Student: The target is a thioredoxin-like fold domain-containing protein from Dyadobacter, and its site combines loops with helical surface.

Target sequence: MISMVLVFLTNIFTPFSHELAAQSIPVVTRNVVAEKTKFIVFSGSDWCKSCIRFRKKVLSDPAFETFAKENLDVVVADFPQRIKLPKEVVEQNEALAEKYNPKGVFPNLVLISPNGSHSEIIEYSNQTPQEFVNELKNYLQRLNE

Starting minibinder, 63 residues: DIFTEKERLFIMMLILMEMMKILKILYNKYKNTDKELADEIAELINQVNDLYGMAHYRYKKAQ

Backbone model:
Amino acid sequence: MISMVLVFLTNIFTPFSHELAAQSIPVVTRNVVAEKTKFIVFSGSDWCKSCIRFRKKVLSDPAFETFAKENLDVVVADFPQRIKLPKEVVEQNEALAEKYNPKGVFPNLVLISPNGSHSEIIEYSNQTPQEFVNELKNYLQRLNE
Amino acid sequence: DIFTEKERLFIMMLILMEMMKILKILYNKYKNTDKELADEIAELINQVNDLYGMAHYRYKKAQ
């Protein structure tokens, strides 16, 4: 009884539950060394016409989907103005924007090296999906230099 | 400067709303008679819409 309480002292809210202590239990990682380049898309899904166009033309294209599945961790950080998102999602998106989109540009397309040490903004200027993928490939090659 | 950042963003939003009204009038004038011009006006409408949305985003974050 007492020993189980001591194990959960780091959890202010749930001293009884192993499963509610999951906030202190690390996520099992399988490939820490092999983390992918992160690609963050700052979007306004219900107001930003150019964001919607980028999603429809590039993110949905098979060339991008195939490349991203093998090479990128893609995160869409959405900032709707009418739709409500879960509080946890809003907080995550705001934290990303504070770090990687402080000027509030939409769309803003950010590549981040696996260890977080380097970032680069990729401009969408109506390239074809394959041209956009080729630009991403060039960035990935520079990261390996 | 005589305006705060929040006041400047609000004024920008008002200006963009008036620009939107004008562009929509022009779009409606040409949409059935000059498709190439109407398509160019529609692209301007989209750009003004996106500027309005970005100004609104920054307005909500400004003090």

How do they meet?

Tutor: The binder's second helix lies against target loop residues Trp47, Cys48, Phe79, Gln81 and Lys103 through Phe106, with helical Lys49, Ser50, Arg53 and Ala97 completing the site. All structures and binding effects here are computed, not measured.

Student: Binder His56 rests against target Gln81 and hydrogen-bonds to it. What about histidine 56 to arginine?

Tutor: That is expected to help, and it becomes the working design. Arg56 makes the same kinds of contact with Gln81, so the contacts alone don't explain the gain.

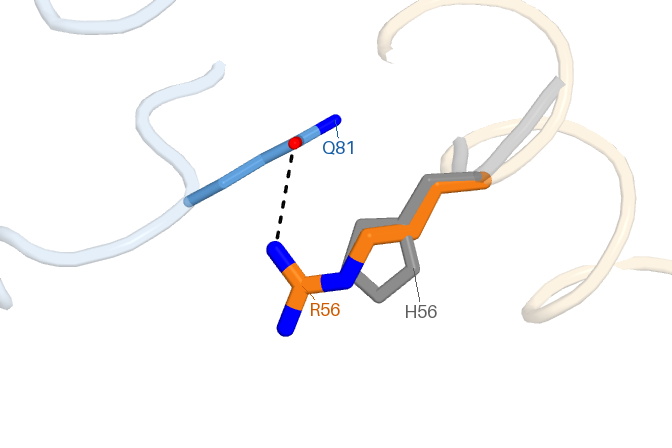
Histidine 56 to arginine beside target Gln81, with the old side chain gray, the new one orange and target residues blue. These views use one predicted model apiece and draw its polar contacts as dashes; the text goes by what most predictions agree on, which may be fewer bonds.

Student: Binder Tyr57 lies against target Phe79, Gly104 and Phe106. What does tyrosine 57 to arginine do?

Tutor: Predicted affinity is far lower, and the binder cannot be placed reliably. A flexible, charged side chain is probably a poor substitute for a flat ring among those phenylalanines. Tyr57 stays.

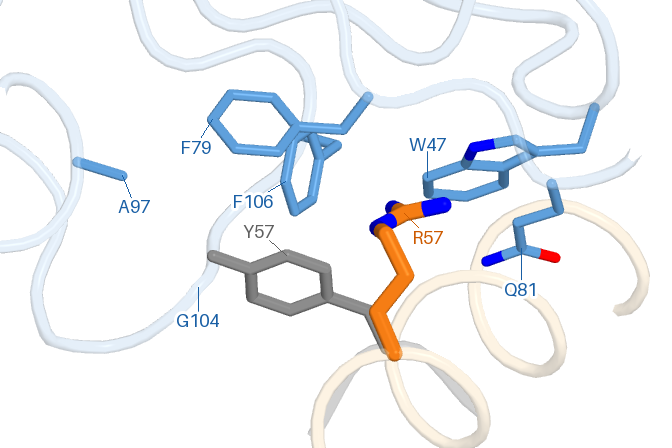
Tyrosine 57 to arginine, overlaid on the earlier pose near target Phe79, Gly104 and Phe106.

Student: Take aspartate 1 to serine, at the binder's tip, with lysine 6 to glutamate in its first helix. Neither original residue steadily touches the target.

Tutor: This design is expected to be a stronger binder, and both mutations carry forward. The new residues make no lasting target contact either, so the gain is unexplained and neither can be singled out.

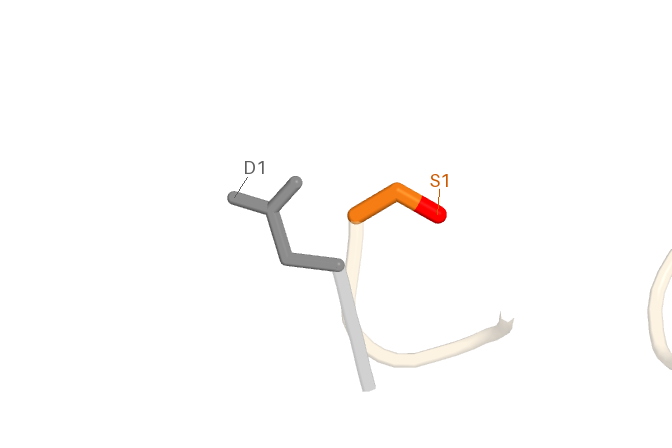
Aspartate 1 to serine, with no target residue close enough to draw.

Student: What about asparagine 46 to aspartate with alanine 62 to leucine, both in the second helix? Asn46 leans on target Lys49, while Ala62 has no regular partner.

Tutor: Predicted affinity is about the same, so neither is kept. Asp46 still touches Lys49 and adds a salt bridge to target Arg53, while Leu62 stays unengaged. A new charge pair need not pay, perhaps because both charges must shed water.

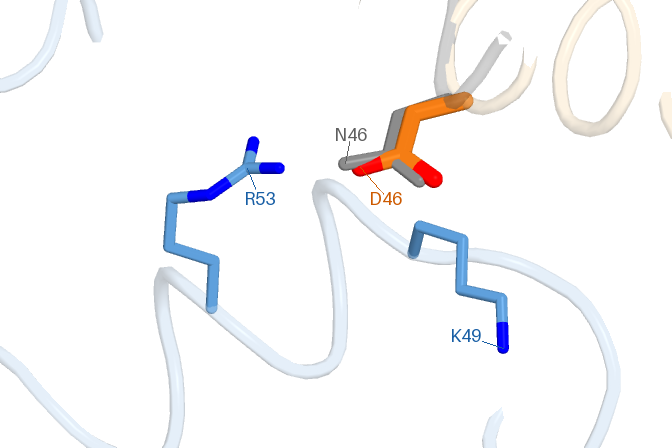
Asparagine 46 to aspartate beside target Lys49 and Arg53.

Student: And lysine 24 to phenylalanine in the first helix, with isoleucine 45 to tyrosine in the second? Both positions lack steady target contacts.

Tutor: The pair is expected to hurt badly and is dropped. Neither ring engages the target. The added bulk might disturb the binder's own fold, but the contacts offer no explanation.

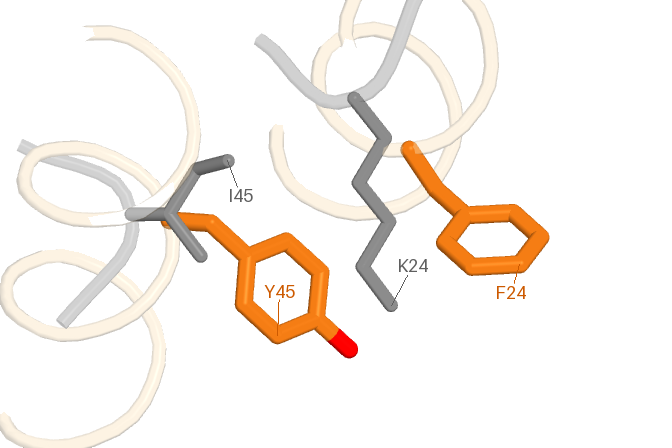
Lysine 24 to phenylalanine and isoleucine 45 to tyrosine, with no target residue in range.

Student: Met17, in the binder's first helix, also has no consistent target partner. How does methionine 17 to aspartate fare?

Tutor: Expected binding hardly changes, and Met17 stays. Aspartate is likewise out of contact, which may be why its charge is tolerated.

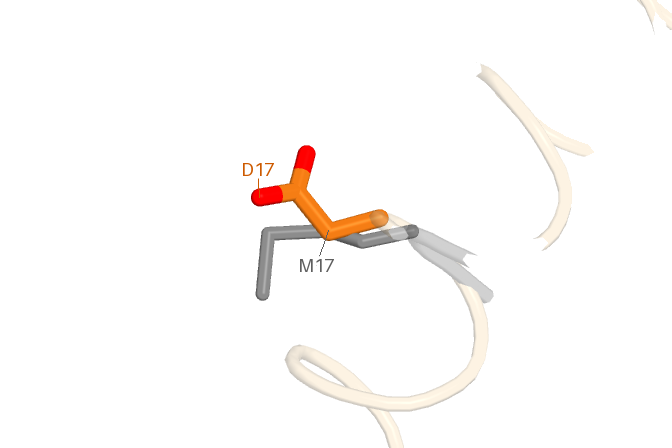
Methionine 17 to aspartate, with no target residue nearby.

Student: Binder Glu43 forms a salt bridge with target Arg53. Binder Asp50 nestles against target Cys48 and Lys49, hydrogen-bonding to the Lys49 and Ser50 backbone and the Ser50 side chain. What about glutamate 43 to aspartate with aspartate 50 to glutamate?

Tutor: That is expected to be a far weaker binder, so it is set aside. Asp43 loses the salt bridge, Glu50 loses its contacts with Lys49, and binder Met54 comes off target Val105. Both charges are preserved, which suggests that side-chain length matters.

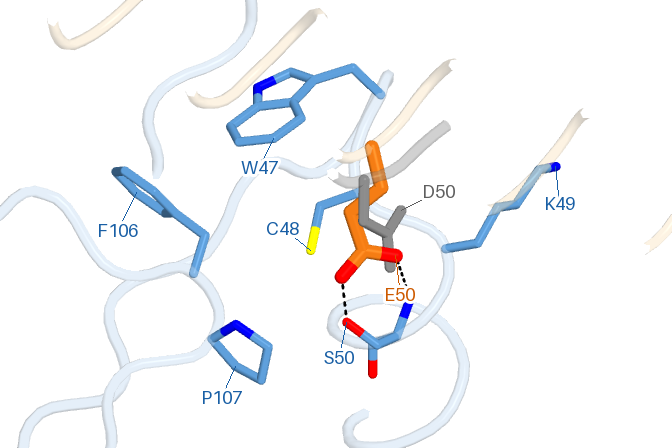
Aspartate 50 to glutamate near target Trp47, Cys48, Lys49 and Ser50.

Student: Binder Gly53 hydrogen-bonds through its backbone to target Gln81, which Arg56 also touches. What follows from glycine 53 to alanine with arginine 56 to tyrosine?

Tutor: Much lower predicted affinity, and neither is adopted. No trustworthy pose emerges. Alanine's methyl group may crowd a close approach to the target, though this design cannot separate the mutations.

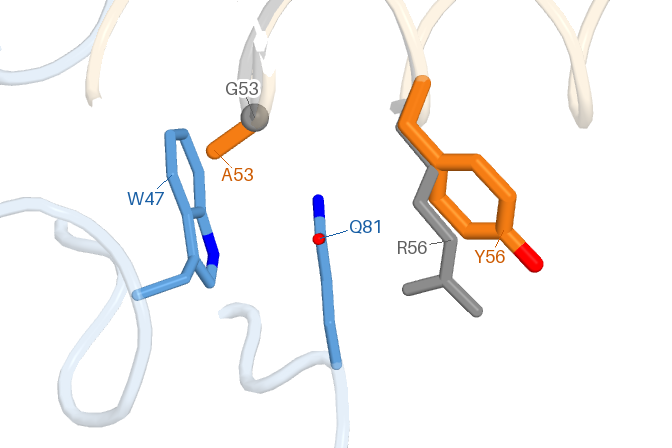
Glycine 53 to alanine and arginine 56 to tyrosine, overlaid on the earlier pose near target Trp47 and Gln81.

Student: Consider arginine 56 to phenylalanine with arginine 58 to lysine. Arg56 lies against target Gln81, and Arg58 hydrogen-bonds to the backbone of target Lys103 and Gly104.

Tutor: Together they are expected to hurt greatly, so both arginines remain. Phe56 still touches Gln81. Lys58 bonds to Lys103 but merely rests on Gly104, and the pose shifts, with binder Tyr57 leaving Gly104. Lysine may span that backbone less well than arginine's broad tip, although Phe56 could share the blame.

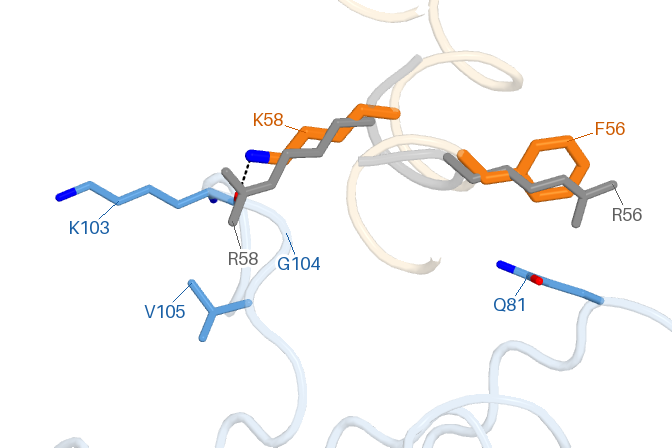
Arginine 56 to phenylalanine and arginine 58 to lysine, with target Gln81, Lys103, Gly104 and Val105.

Student: What of leucine 16 to alanine in the first helix and leucine 51 to glutamate in the second? Neither leucine keeps contact with the target.

Tutor: Predicted affinity is higher, and both join the working design. The replacements have no steady target contacts either. An effect within the binder is plausible, but the interface doesn't reveal it.

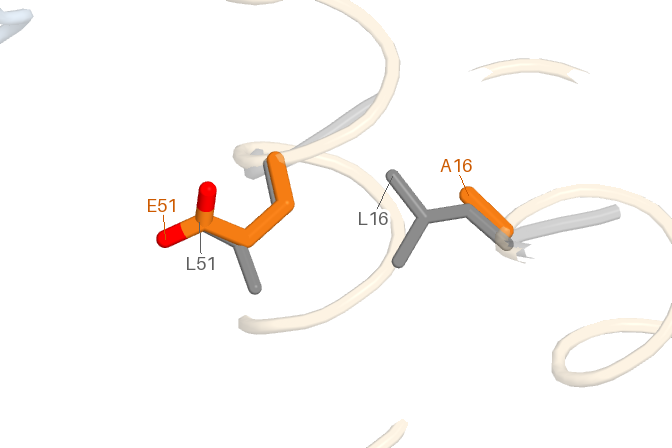
Leucine 16 to alanine and leucine 51 to glutamate, with no target residue in range.

Student: And aspartate 50 to glutamate alone, where Asp50 holds target Cys48, Lys49 and Ser50?

Tutor: It is expected to be a much weaker binder, so Asp50 stays. Glu50 keeps the hydrogen bonds, but the pose shifts. It and binder Asn49 stop packing against target Lys49, and binder Met54 leaves target Val105, although binder Lys61 gains a bond to the backbone of target Pro102. The longer side chain probably preserves its bonds by displacing the helix.

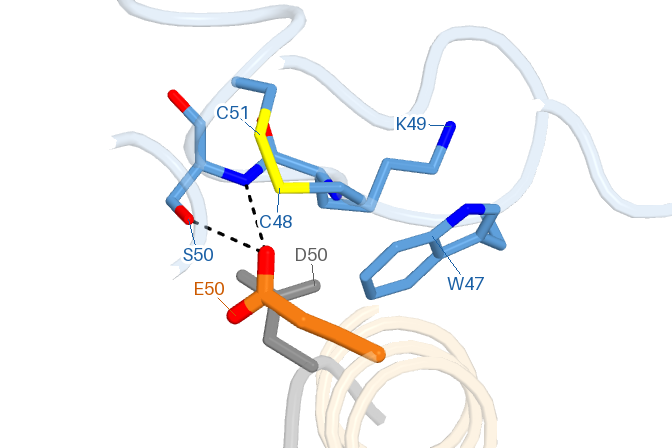
Aspartate 50 to glutamate beside target Trp47 through Cys51.

Student: Lys21, in the binder's first helix, has no lasting target contact. What about lysine 21 to methionine?

Tutor: Predicted affinity holds roughly level, and the working design stands. Met21 finds no target partner either, so this charge seems to matter little.

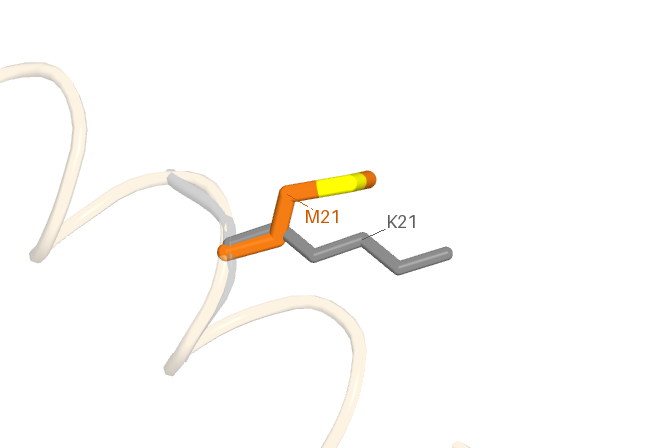
Lysine 21 to methionine, with the old binder overlaid on the new pose and no target residue nearby.

Student: Suppose isoleucine 45 to tyrosine comes with valine 48 to alanine. Neither second-helix position steadily touches the target.

Tutor: Little change in binding is expected, and neither is kept. The pose shifts, with both still out of contact. Tyr45 is therefore not always harmful: the earlier loss may reflect Phe24, or Ala48 and the mutations adopted since may accommodate the ring.

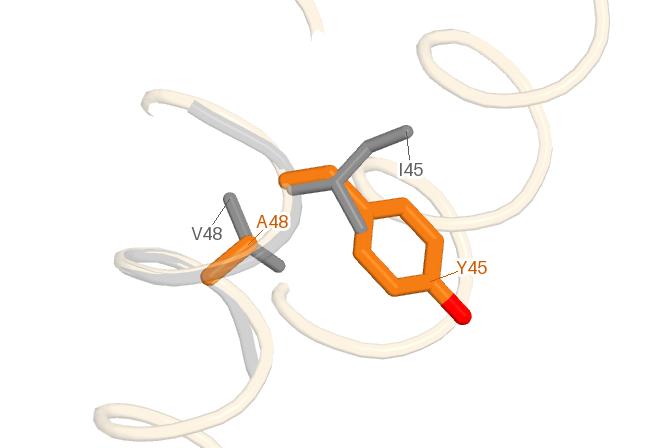
Isoleucine 45 to tyrosine and valine 48 to alanine, with no target residue close by.

Student: How about aspartate 50 to serine with arginine 58 to valine? Asp50 bonds to target Lys49 and Ser50, and Arg58 to target Lys103 and Gly104.

Tutor: Predicted affinity is far lower, and the design is discarded. Its placement is uncertain. Serine lacks aspartate's charge and valine's side chain cannot hydrogen-bond, so both attachments probably suffer.

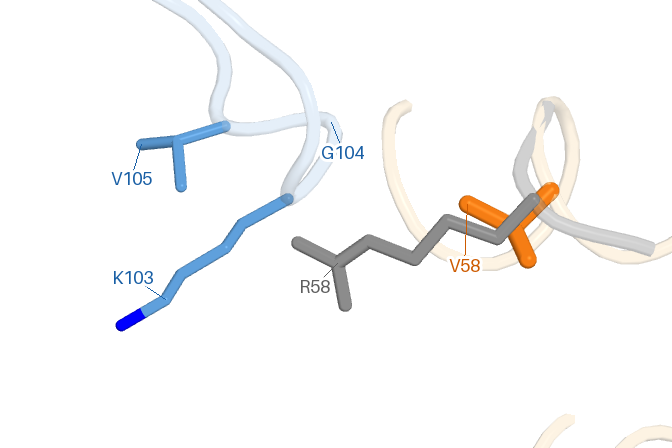
Arginine 58 to valine, overlaid on the earlier pose near target Lys103, Gly104 and Val105.

Student: Starting from those same backbone contacts, what about aspartate 50 to glutamate with arginine 58 to tyrosine?

Tutor: This is expected to hurt severely and isn't carried forward. There is no dependable pose to inspect. Glu50 is costly by itself, so Tyr58's share is unknown.

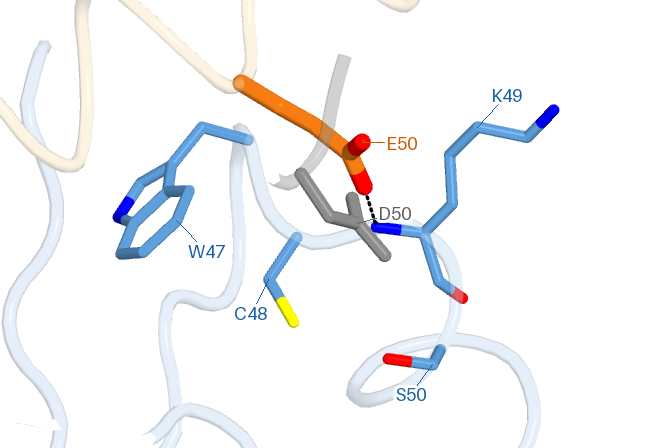
Aspartate 50 to glutamate with target Trp47, Cys48, Lys49 and Ser50.

Student: Binder Glu43 pairs with target Arg53, and binder Arg58 with the target backbone at Lys103 and Gly104. What do glutamate 43 to alanine and arginine 58 to histidine give?

Tutor: The result is expected to be a weaker binder, so both originals stay. Ala43 loses the salt bridge. His58 keeps the backbone bonds and presses against Gly104, but the pose shifts and binder Tyr57 loses Gly104. Either loss could contribute.

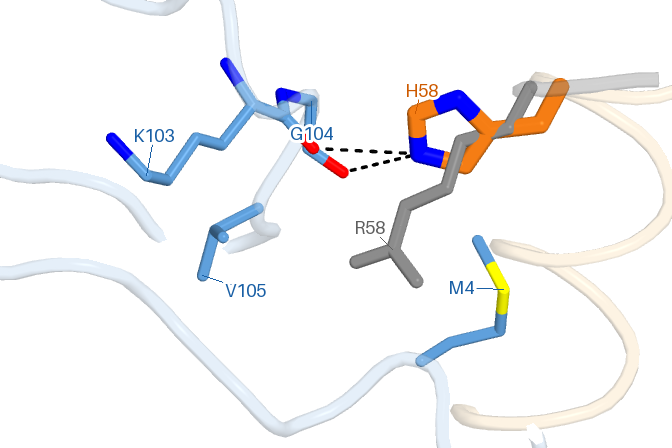
Arginine 58 to histidine near target Met4, Lys103, Gly104 and Val105.

Student: And methionine 17 to leucine with arginine 56 to tyrosine? Met17 has no steady target partner, while Arg56 touches and hydrogen-bonds to target Gln81.

Tutor: Predicted affinity is essentially unchanged, and the working design stays. Leu17 remains unengaged, and Tyr56 rests on Gln81 without the hydrogen bond. That bond looks dispensable, which points toward Ala53 as the trouble in the earlier Tyr56 design.

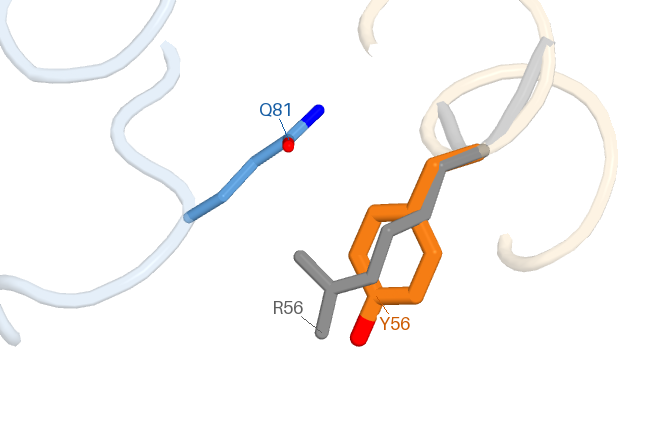
Arginine 56 to tyrosine beside target Gln81.

Student: What about aspartate 50 to lysine with tyrosine 57 to asparagine? Asp50 bonds to target Lys49 and Ser50, and Tyr57 covers target Phe79, Gly104 and Phe106.

Tutor: A far weaker binder is expected, and neither mutation is retained. No convincing pose appears. Lysine cannot accept hydrogen bonds as aspartate does and may repel target Lys49 and Arg53, while asparagine probably leaves the aromatic patch poorly covered.

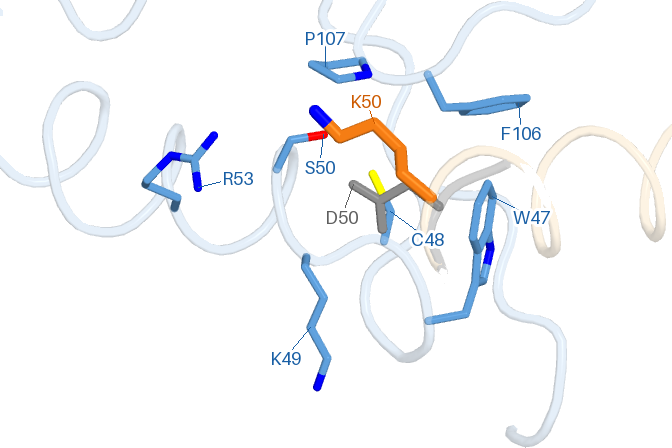
Aspartate 50 to lysine, overlaid on the earlier pose near target Cys48, Lys49, Ser50 and Arg53.

Student: Which design is best overall?

Tutor: The one combining histidine 56 to arginine, aspartate 1 to serine, lysine 6 to glutamate, leucine 16 to alanine and leucine 51 to glutamate. Its predicted affinity is far higher than the starting design's, and its interface is modelled with confidence.

Final sequence: SIFTEEERLFIMMLIAMEMMKILKILYNKYKNTDKELADEIAELINQVNDEYGMARYRYKKAQ

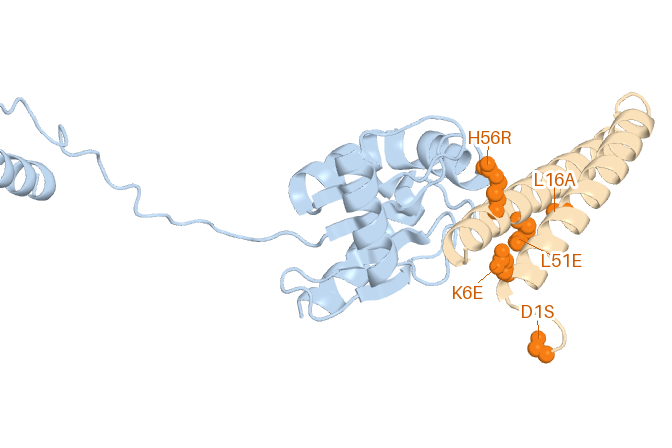
The whole final complex, with the target pale blue, the binder pale orange and side chains changed from the start as orange spheres.

Student: So what does this target want from a binder?

Tutor: The predictions favor a helix with short, acidic Asp50 against the target's Lys49 and Ser50 backbone, and aromatic Tyr57 against target Phe79 and Phe106. Single mutations support both choices. Paired mutations suggest, less firmly, keeping Arg58 for the target's Lys103 and Gly104 backbone, tiny Gly53 beside target Gln81, and Glu43 long enough to reach target Arg53.

Binder Met54 supplies hydrophobic contact with target Trp47, Val105 and Phe106, and binder Asn49 bonds to the Trp47 backbone, though neither is varied. Binder positions 46 and 56 seem more permissive, with arginine favored over histidine at 56. Mutations outside the interface can move predicted affinity either way. Above all, the predictions favor avoiding extra length at binder position 50, loss of the ring at 57, and the assumption that a side chain of equal charge will fit equally well.